Q: The target is competence damage-inducible protein A from Rothia: MMGEGIRMVGPTEVEEAARSLHDALAGTGRTVATAESLTGGDVGGAICTIAGASEYYLGGVISYASAVKAAVLGVDRGLLERCGSVDAEVAVQMAAGTARVCGADYGVSTTGVAGPEPHDGKPVGTVFIGVFGPAGSAAHERHYTGDRAQIRAQATYDAILLLQAVASA

The starting minibinder is: MKRIRKLEREIHGMFLEADLDYEDLAEVLNKLQNAKNPEEAREVIRKVIEKASSLSEKAKKFLEKLLYEYVEAVEEYLEEQSQ

Co-folded model of the target and the binder:
């Protein structure tokens, strides 16, 4: 049962999340795209492990550097200079940017601090997951525990679950 | 058990959309698992929907449906284990 465990997110949980997203989106005609920073491609990679994902997953951008967030995803340069990359509005703009670049109906983004050190004035484990879709945009702030790998896995898992919730509504 | 785990993932995604954290999710699921009667479950669900104020009315109805389905799935699982 949920409440019994610590947040132990491993490859099995991520694969199950990706399969659940597939079951929700296949056949609907809805399309999605990803924009990733700290997760380094893990969100898009997980989605792509499911055969048939190309029906709804159009692609993504790994915008690990701030310059790439600006140049490729259109994240406002002034915002990045003032707030750094670990920011709610940056996450929103990343999600909208990847949807536009890829031609998808929905976008999801991840930007945050995987550690081992704080970054952009935020403590380790601070992650923003952005979403974009026809109903609008939002960013969701998360505070994960664990080492770098565990933080990235939790963010990957949550990004997929959130994308499903938004794109299936 | 697969049904329960699938519902937990769907509910988790809705909690993320509502800006509710994992601790909130764990607490709610635990209370629903241990509800002694339907009225207790309904009260837990009502409070969750109140807390999920940022969701659209459509999303709130969907979350409510998932939570009731979760209660049903847990009850069916427990009944099977007692037979």
């Amino acid at each position: 049962m949920m409440g019994e465990g610590i947040r132990m997110v491993g490859p099995t949980e991520v694969e199950e999340a990706a399969r659940s997203l597939h079951d929700a989106l296949a056949g609907t005609g809805r399309t999605v795209a990803t924009a990733e920073s700290l997760t380094g491609g893990d969100v898009g990679g997980a989605i792509c492990t499911i055969a048939g994902a190309s029906e709804y997953y159009l692609g993504g951008v790994i915008s690990y550097a701030s310059a790439v967030k600006a140049a490729v995803l259109g994240v406002d340069r002034g915002l990045l200079e003032r707030c750094g990359s670990v920011d709610a509005e940056v996450a929103v703009q990343m999600a909208a940017g990847t949807a536009r670049v890829c031609g998808a109906d929905y976008g999801v983004s991840t930007t945050g601090v995987a550690g081992p050190e704080p970054h952009d004035g935020k403590p380790v484990g601070t992650v923003f997951i952005g979403v974009f879709g026809p109903a609008g945009s939002a960013a969701h702030e998360r505070h994960y525990t664990g080492d770098r790998a565990q933080i990235r896995a939790q963010a990957t898992y949550d990004a997929i679950l959130l994308l499903q919730a938004v794109a299936s509504a | 058990m697969k049904r329960i785990r699938k519902l937990e993932r769907e509910i988790h995604g809705m909690f993320l959309e509502a800006d509710l954290d994992y601790e909130d999710l764990a607490e709610v699921l635990n209370k629903l698992q241990n509800a002694k009667n339907p009225e207790e479950a309904r009260e837990v669900i009502r409070k969750v929907i109140e807390k999920a104020s940022s969701l659209s009315e459509k999303a709130k109805k969907f979350l409510e449906k998932l939570l009731y389905e979760y209660v049903e799935a847990v009850e069916e699982y427990l009944e099977e284990q007692s037979q």

A: All structures and binding effects here are computed estimates, untested by experiment.

Q: Binder E8 contacts target M2, while binder L16 rests against target R142, D158 and L162, its backbone hydrogen-bonded to H140. What happens to binding with E8L and L16Y?

A: It is predicted to deteriorate sharply. No reliable binding pose emerges. Tyrosine may be too bulky for the leucine's site, but either swap could be responsible.

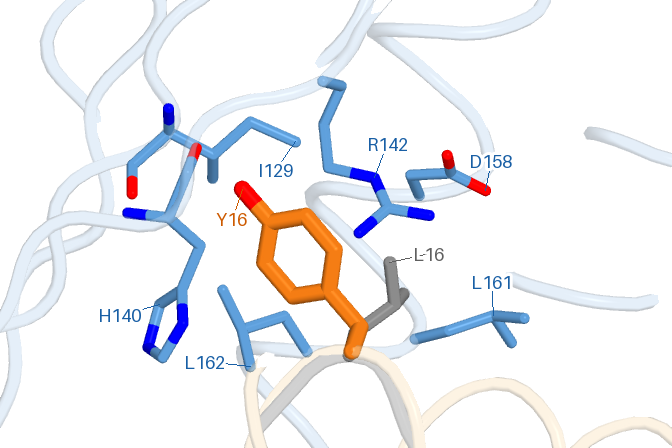
L16Y overlaid on the earlier pose near target H140, R142, D158 and L162, with the old side chain gray, the new one orange and target residues blue. In every panel, a dashed line is a polar contact in that particular model; the description keeps to bonds found in a majority of the models.

Q: Suppose L16Y comes with G13F, at a glycine that grazes target L161, L162 and A165. Is this a poorer binder?

A: Yes, a far poorer one is predicted, again without a dependable pose. Two new rings on one helix face may keep it from approaching the target.

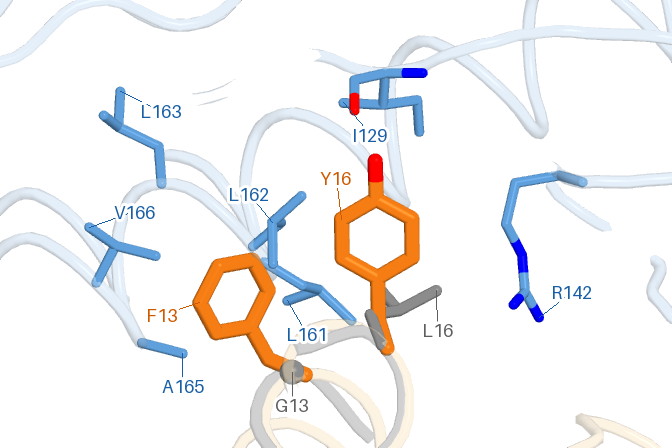
G13F and L16Y overlaid on the earlier pose near target R142, L161, L162 and A165.

Q: Binder I4 contacts target M1, and binder E17 skims target H140, L162, A165 and V166. Would I4L with E17F make the binder better?

A: Probably, yes, by a large predicted margin, and this variant becomes the incumbent. The pose shifts, with L4 meeting target M2 and F17 lying on target A165, V166 and A169. Binder K6 gains a salt bridge to target D23 and binder M14 reaches target A165 and A169, though binder L20 loses its backbone bond to target R142. Covering a nonpolar patch with a ring instead of a charge plausibly helps, but neither swap is tested alone.

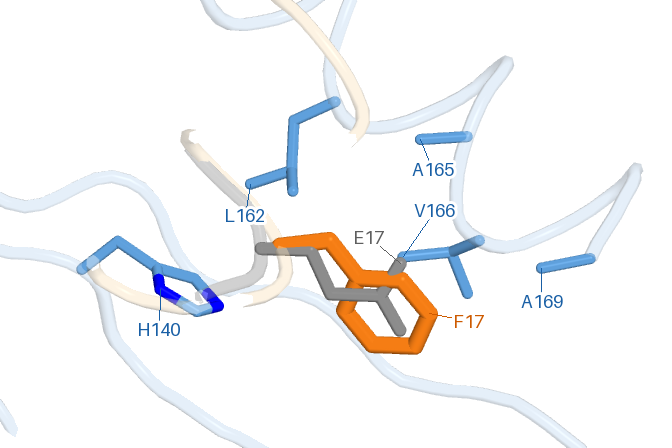
E17F beside target L162, A165, V166 and A169.

Q: Binder L16 keeps its partners, and binder Y22 leans on target R7. What's the binding outcome of L16F with Y22W?

A: A large predicted reduction. The variant cannot be placed with confidence, so crowding by the larger side chains is only a guess.

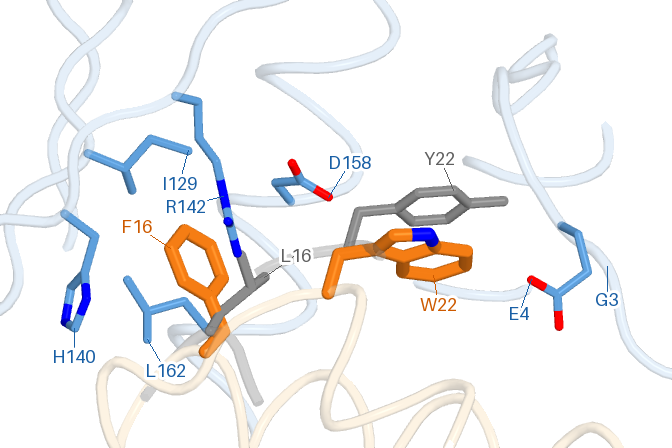
L16F and Y22W with target G3, E4, H140, R142 and L162.

Q: Binder L4 touches target M2, and binder F62 touches target S168 and A169. Tell me whether L4I with F62L improves affinity.

A: No, predicted affinity is steady, and the incumbent stays. Both replacements keep those partners, although binder M14 loses target A169. These sites seem to tolerate another hydrophobic side chain, which suggests E17F drives the earlier gain.

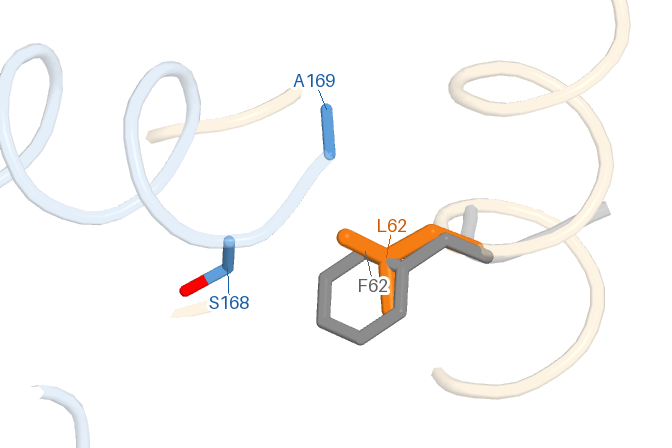
F62L beside target S168 and A169.

Q: Binder A26 has no stable contact, and binder K58 lies against target A169. Does A26L with K58R improve binding?

A: Yes, in the prediction, and both carry forward. L26 brushes target G3. R58 keeps target A169 and hydrogen-bonds to its backbone, despite the nearby positive charge of target R30. That bond may explain the gain, though L26 could contribute.

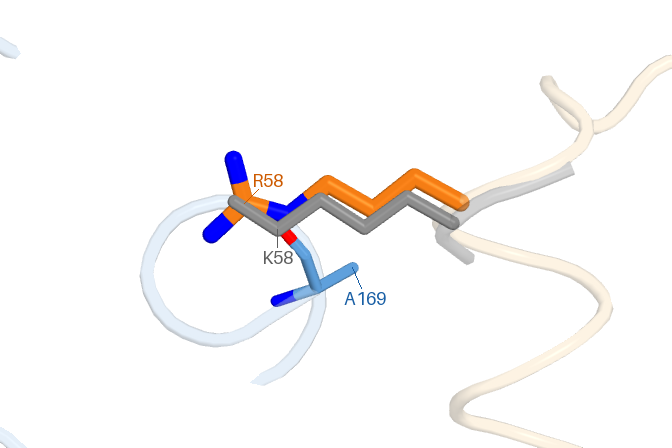
K58R beside target A169.

Q: Binder R9 forms a salt bridge with target E16 and touches L161. What happens with R9V plus L16A, at the leucine against target R142, D158 and L162?

A: Predicted binding deteriorates greatly. In a shifted pose, V9 touches target E16 and S20, while A16 retains L162 and moves its backbone bond to R142. Binder R5 takes over the salt bridge, but apparently cannot compensate for what the shorter side chains give up.

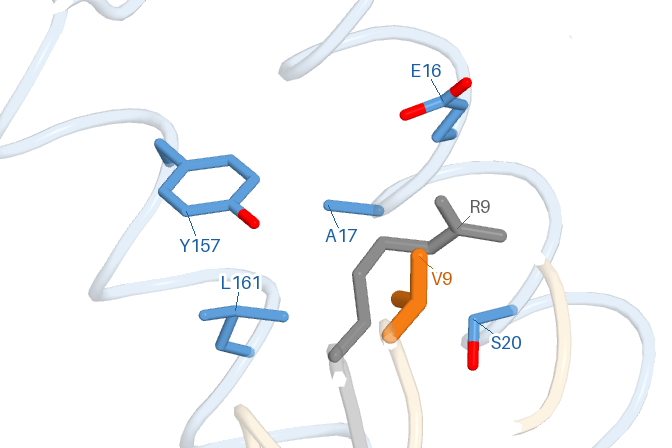
R9V near target E16, S20, Y157 and L161.

Q: Binder G13 lies close to target L161, L162 and A165, and binder F17 covers target L162, A165 and V166. Would G13N with F17T give a poorer binder?

A: Yes, a much poorer one is expected. There is no trustworthy pose to inspect. Threonine may leave the nonpolar patch uncovered, and asparagine may not fit where glycine does.

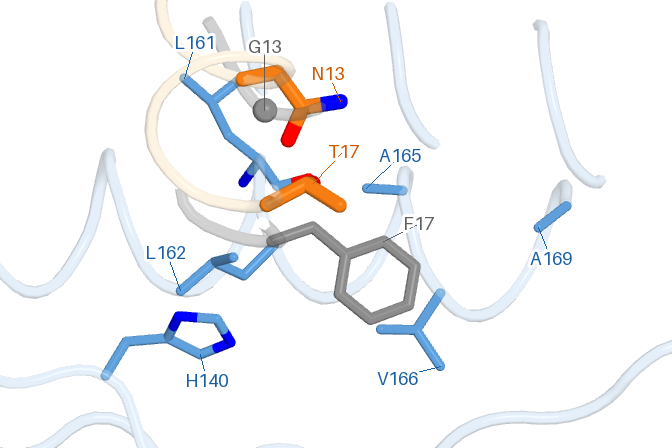
G13N and F17T near target L161, L162, A165 and V166.

Q: What's the outcome of R9M with L16A, replacing the arginine paired with target E16 and the leucine on target R142, D158 and L162?

A: A large reduction in predicted binding. M9 touches target E16 and Y157 but offers no charge, and A16 loses target R142 and D158. Binder R5 again picks up the salt bridge. The shortened leucine is a shared suspect, though both alanine variants also remove R9.

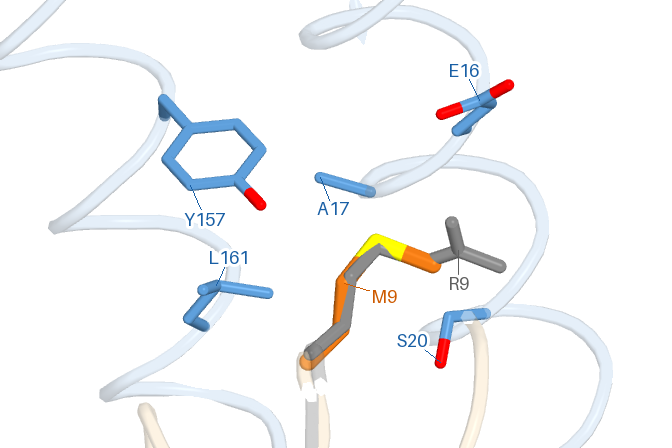
R9M near target E16, Y157 and L161.

Q: Binder D19 hydrogen-bonds to target H140, and binder R58 to the backbone of target A169. Would D19K with R58E make the binder better?

A: Probably not; it looks far worse in the prediction. K19 touches target H140 without the bond, and E58 has no lasting contact, despite carrying the opposite charge to target R30. Losing those hydrogen bonds is the likely cost.

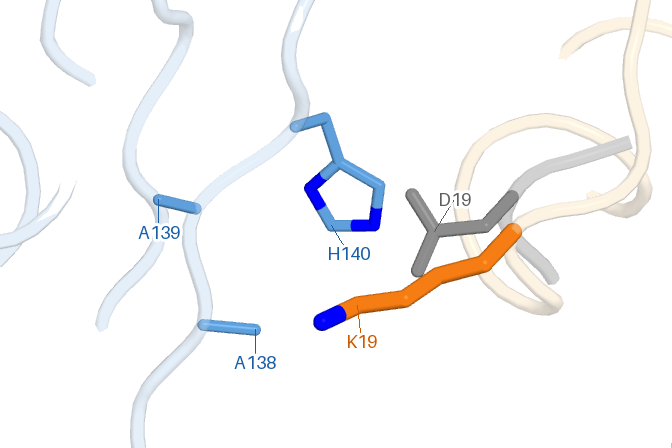
D19K beside target A138, A139 and H140.

Q: Binder M14 sits on target A165 and A169, and binder R58 also holds that A169. Tell me whether M14F with R58W improves affinity.

A: No, predicted affinity drops. F14 keeps the methionine's partners, but W58 disengages and binder F62 loses target A169. A looser hold on the target's C-terminal end may be the cause.

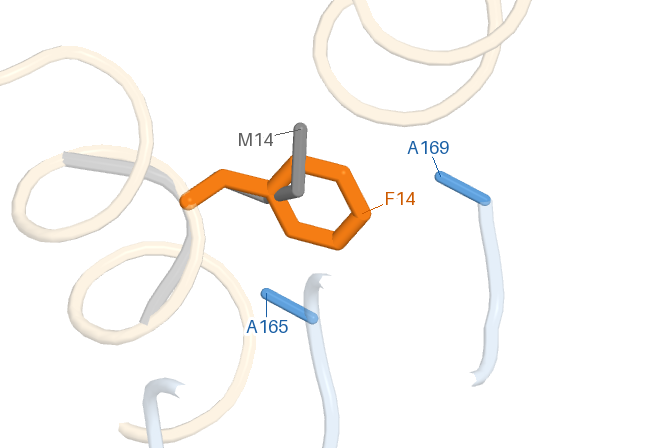
M14F beside target A165 and A169.

Q: Binder K6 now only grazes target D23, and binder E23 has no regular partner. Does K6R with E23Q improve binding?

A: No, it's predicted to be roughly neutral, so neither is kept. Neither new residue engages the target consistently, which may be why. Binder Y22 gains hydrogen bonds to the backbone of target I6 and R7, without evident benefit.

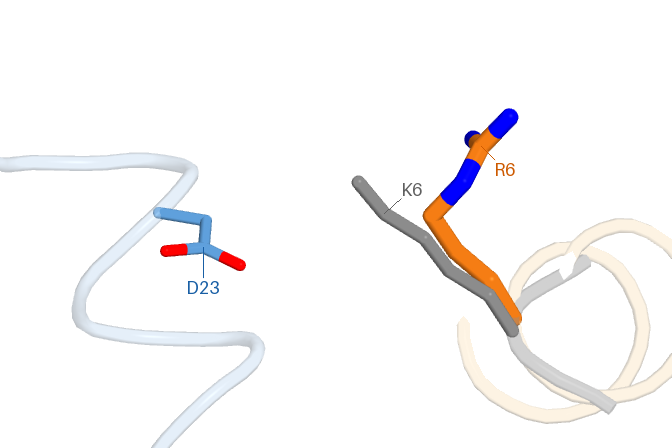
K6R near target D23.

Q: Binder E10 brushes target Q164. What happens with E10R plus L16V, at the leucine against target R142, D158 and L162?

A: Binding is expected to deteriorate severely. The binder adopts a different pose, with R10 on target A169 and V16 against target V131, H140, L162 and V166. The shorter, branched valine may not support the original fit, though the charge reversal could also move it.

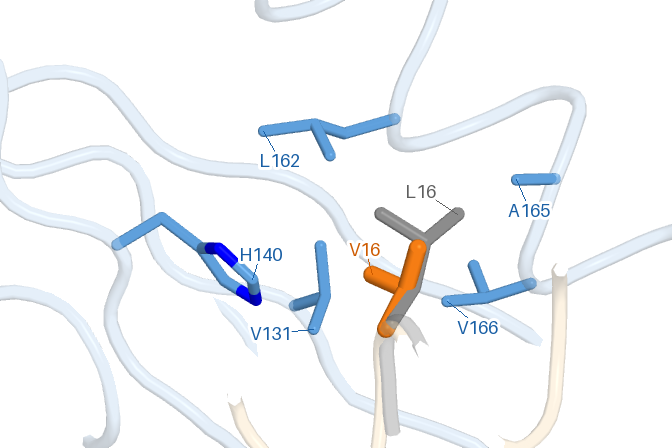
L16V, with the old binder overlaid on the new pose, near target V131, H140, L162 and V166.

Q: Suppose D19L and R58N replace the residues hydrogen-bonded to target H140 and A169. Is the binder poorer?

A: Yes, far poorer by prediction. L19 touches target H140, but its side chain cannot hydrogen-bond, and N58 seems too short to reach target A169. This again points to those polar contacts without separating their contributions.

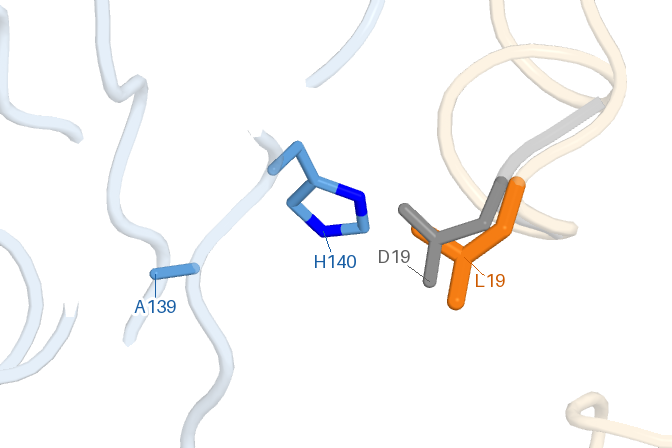
D19L beside target A139 and H140.

Q: What's the outcome of L16E with F62Y, where the leucine meets target R142, D158 and L162, and the phenylalanine meets target S168 and A169?

A: A steep reduction in predicted binding. Both keep their partners, and the binder's new glutamate even forms a salt bridge with target R142. However, it also sits near negatively charged target D158. Repulsion and the cost of burying a charge probably outweigh the bridge, though Y62 may share the blame.

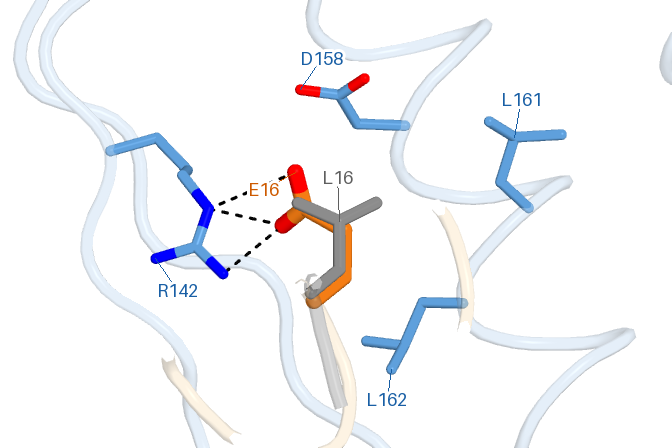
L16E among target R142, D158, L161 and L162.

Q: Binder G13 skims target L161, L162 and A165, next to where binder L16 meets target R142 and D158. Would G13F with L16T make the binder better?

A: Probably not; predicted binding looks much worse, and no convincing pose appears. Phenylalanine may collide with the target helix, while threonine offers less nonpolar surface than leucine.

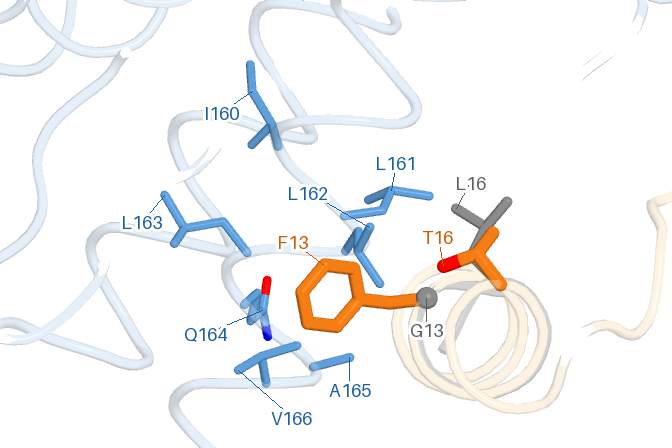
G13F and L16T overlaid on the earlier pose near target L161, L162 and A165.

Q: Binder E10 lightly touches target Q164, and binder H12 rests on target L161. Tell me whether E10A with H12Y improves affinity.

A: Yes, predicted affinity improves, making this the incumbent. A10 still only brushes target Q164, whereas Y12 lies against target R7, Y157 and D158 and hydrogen-bonds to R7 and D158. A ring tipped with a hydroxyl seems well suited to this partly aromatic, partly charged site, although E10A may also help.

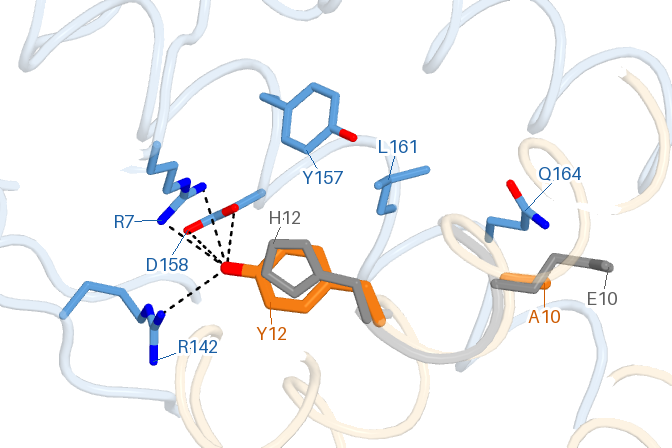
E10A and H12Y with target R7, Y157, D158, L161 and Q164.

Q: Binder L4 and V74 have no persistent target contact in the incumbent. Does L4M with V74W improve binding?

A: No, the predicted effect is about neutral, and the incumbent stays. Neither replacement settles against the target, so the extra bulk apparently goes unused.

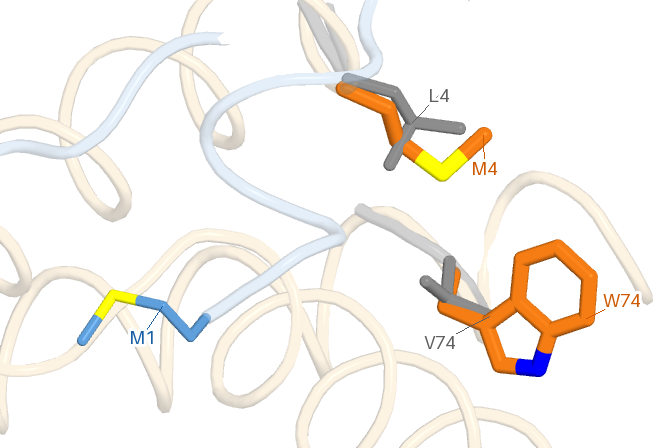
L4M and V74W with target M1.

Q: Which design is best overall?

A: The one carrying I4L, E10A, H12Y, E17F, A26L and K58R. Its interface is confidently modeled, and it is predicted to bind far better than the start: MKRLRKLERAIYGMFLFADLDYEDLLEVLNKLQNAKNPEEAREVIRKVIEKASSLSERAKKFLEKLLYEYVEAVEEYLEEQSQ

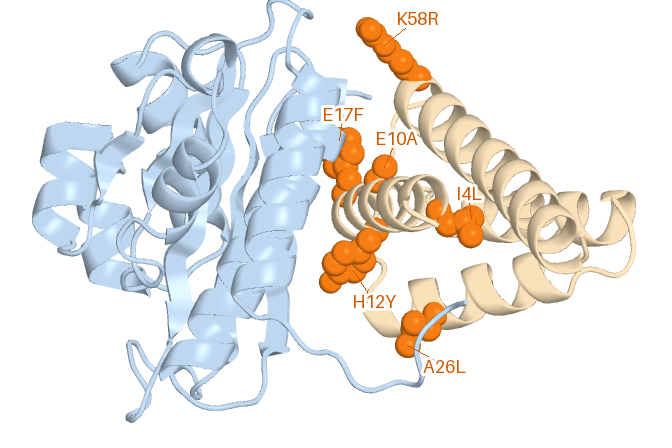
The whole final complex, with the target pale blue, the binder pale orange and side chains that differ from the start as orange spheres.

Q: What does this target want from a binder?

A: The predictions favor a binder helix fitted closely against the target's C-terminal helix. At its center are a leucine at 16 against target R142, D158 and L162, a phenylalanine at 17 over target L162, A165 and V166, and a tyrosine at 12 bonding to target R7 and D158. Glycine at 13 seems to allow the close approach, while hydrophobic residues at 14 and 62 cover the area around target A169.

Around that center they favor specific polar pairs: binder R9 with target E16, binder D19 with target H140, and binder R58 with the backbone of target A169. Binder positions 4, 6, 23 and 74 look more tolerant.

Because the swaps come in pairs, individual roles remain inferences. Still, the predictions argue against enlarging binder G13, shrinking F17 or breaking those polar pairs, and most consistently against replacing L16 with anything aromatic, smaller or negatively charged.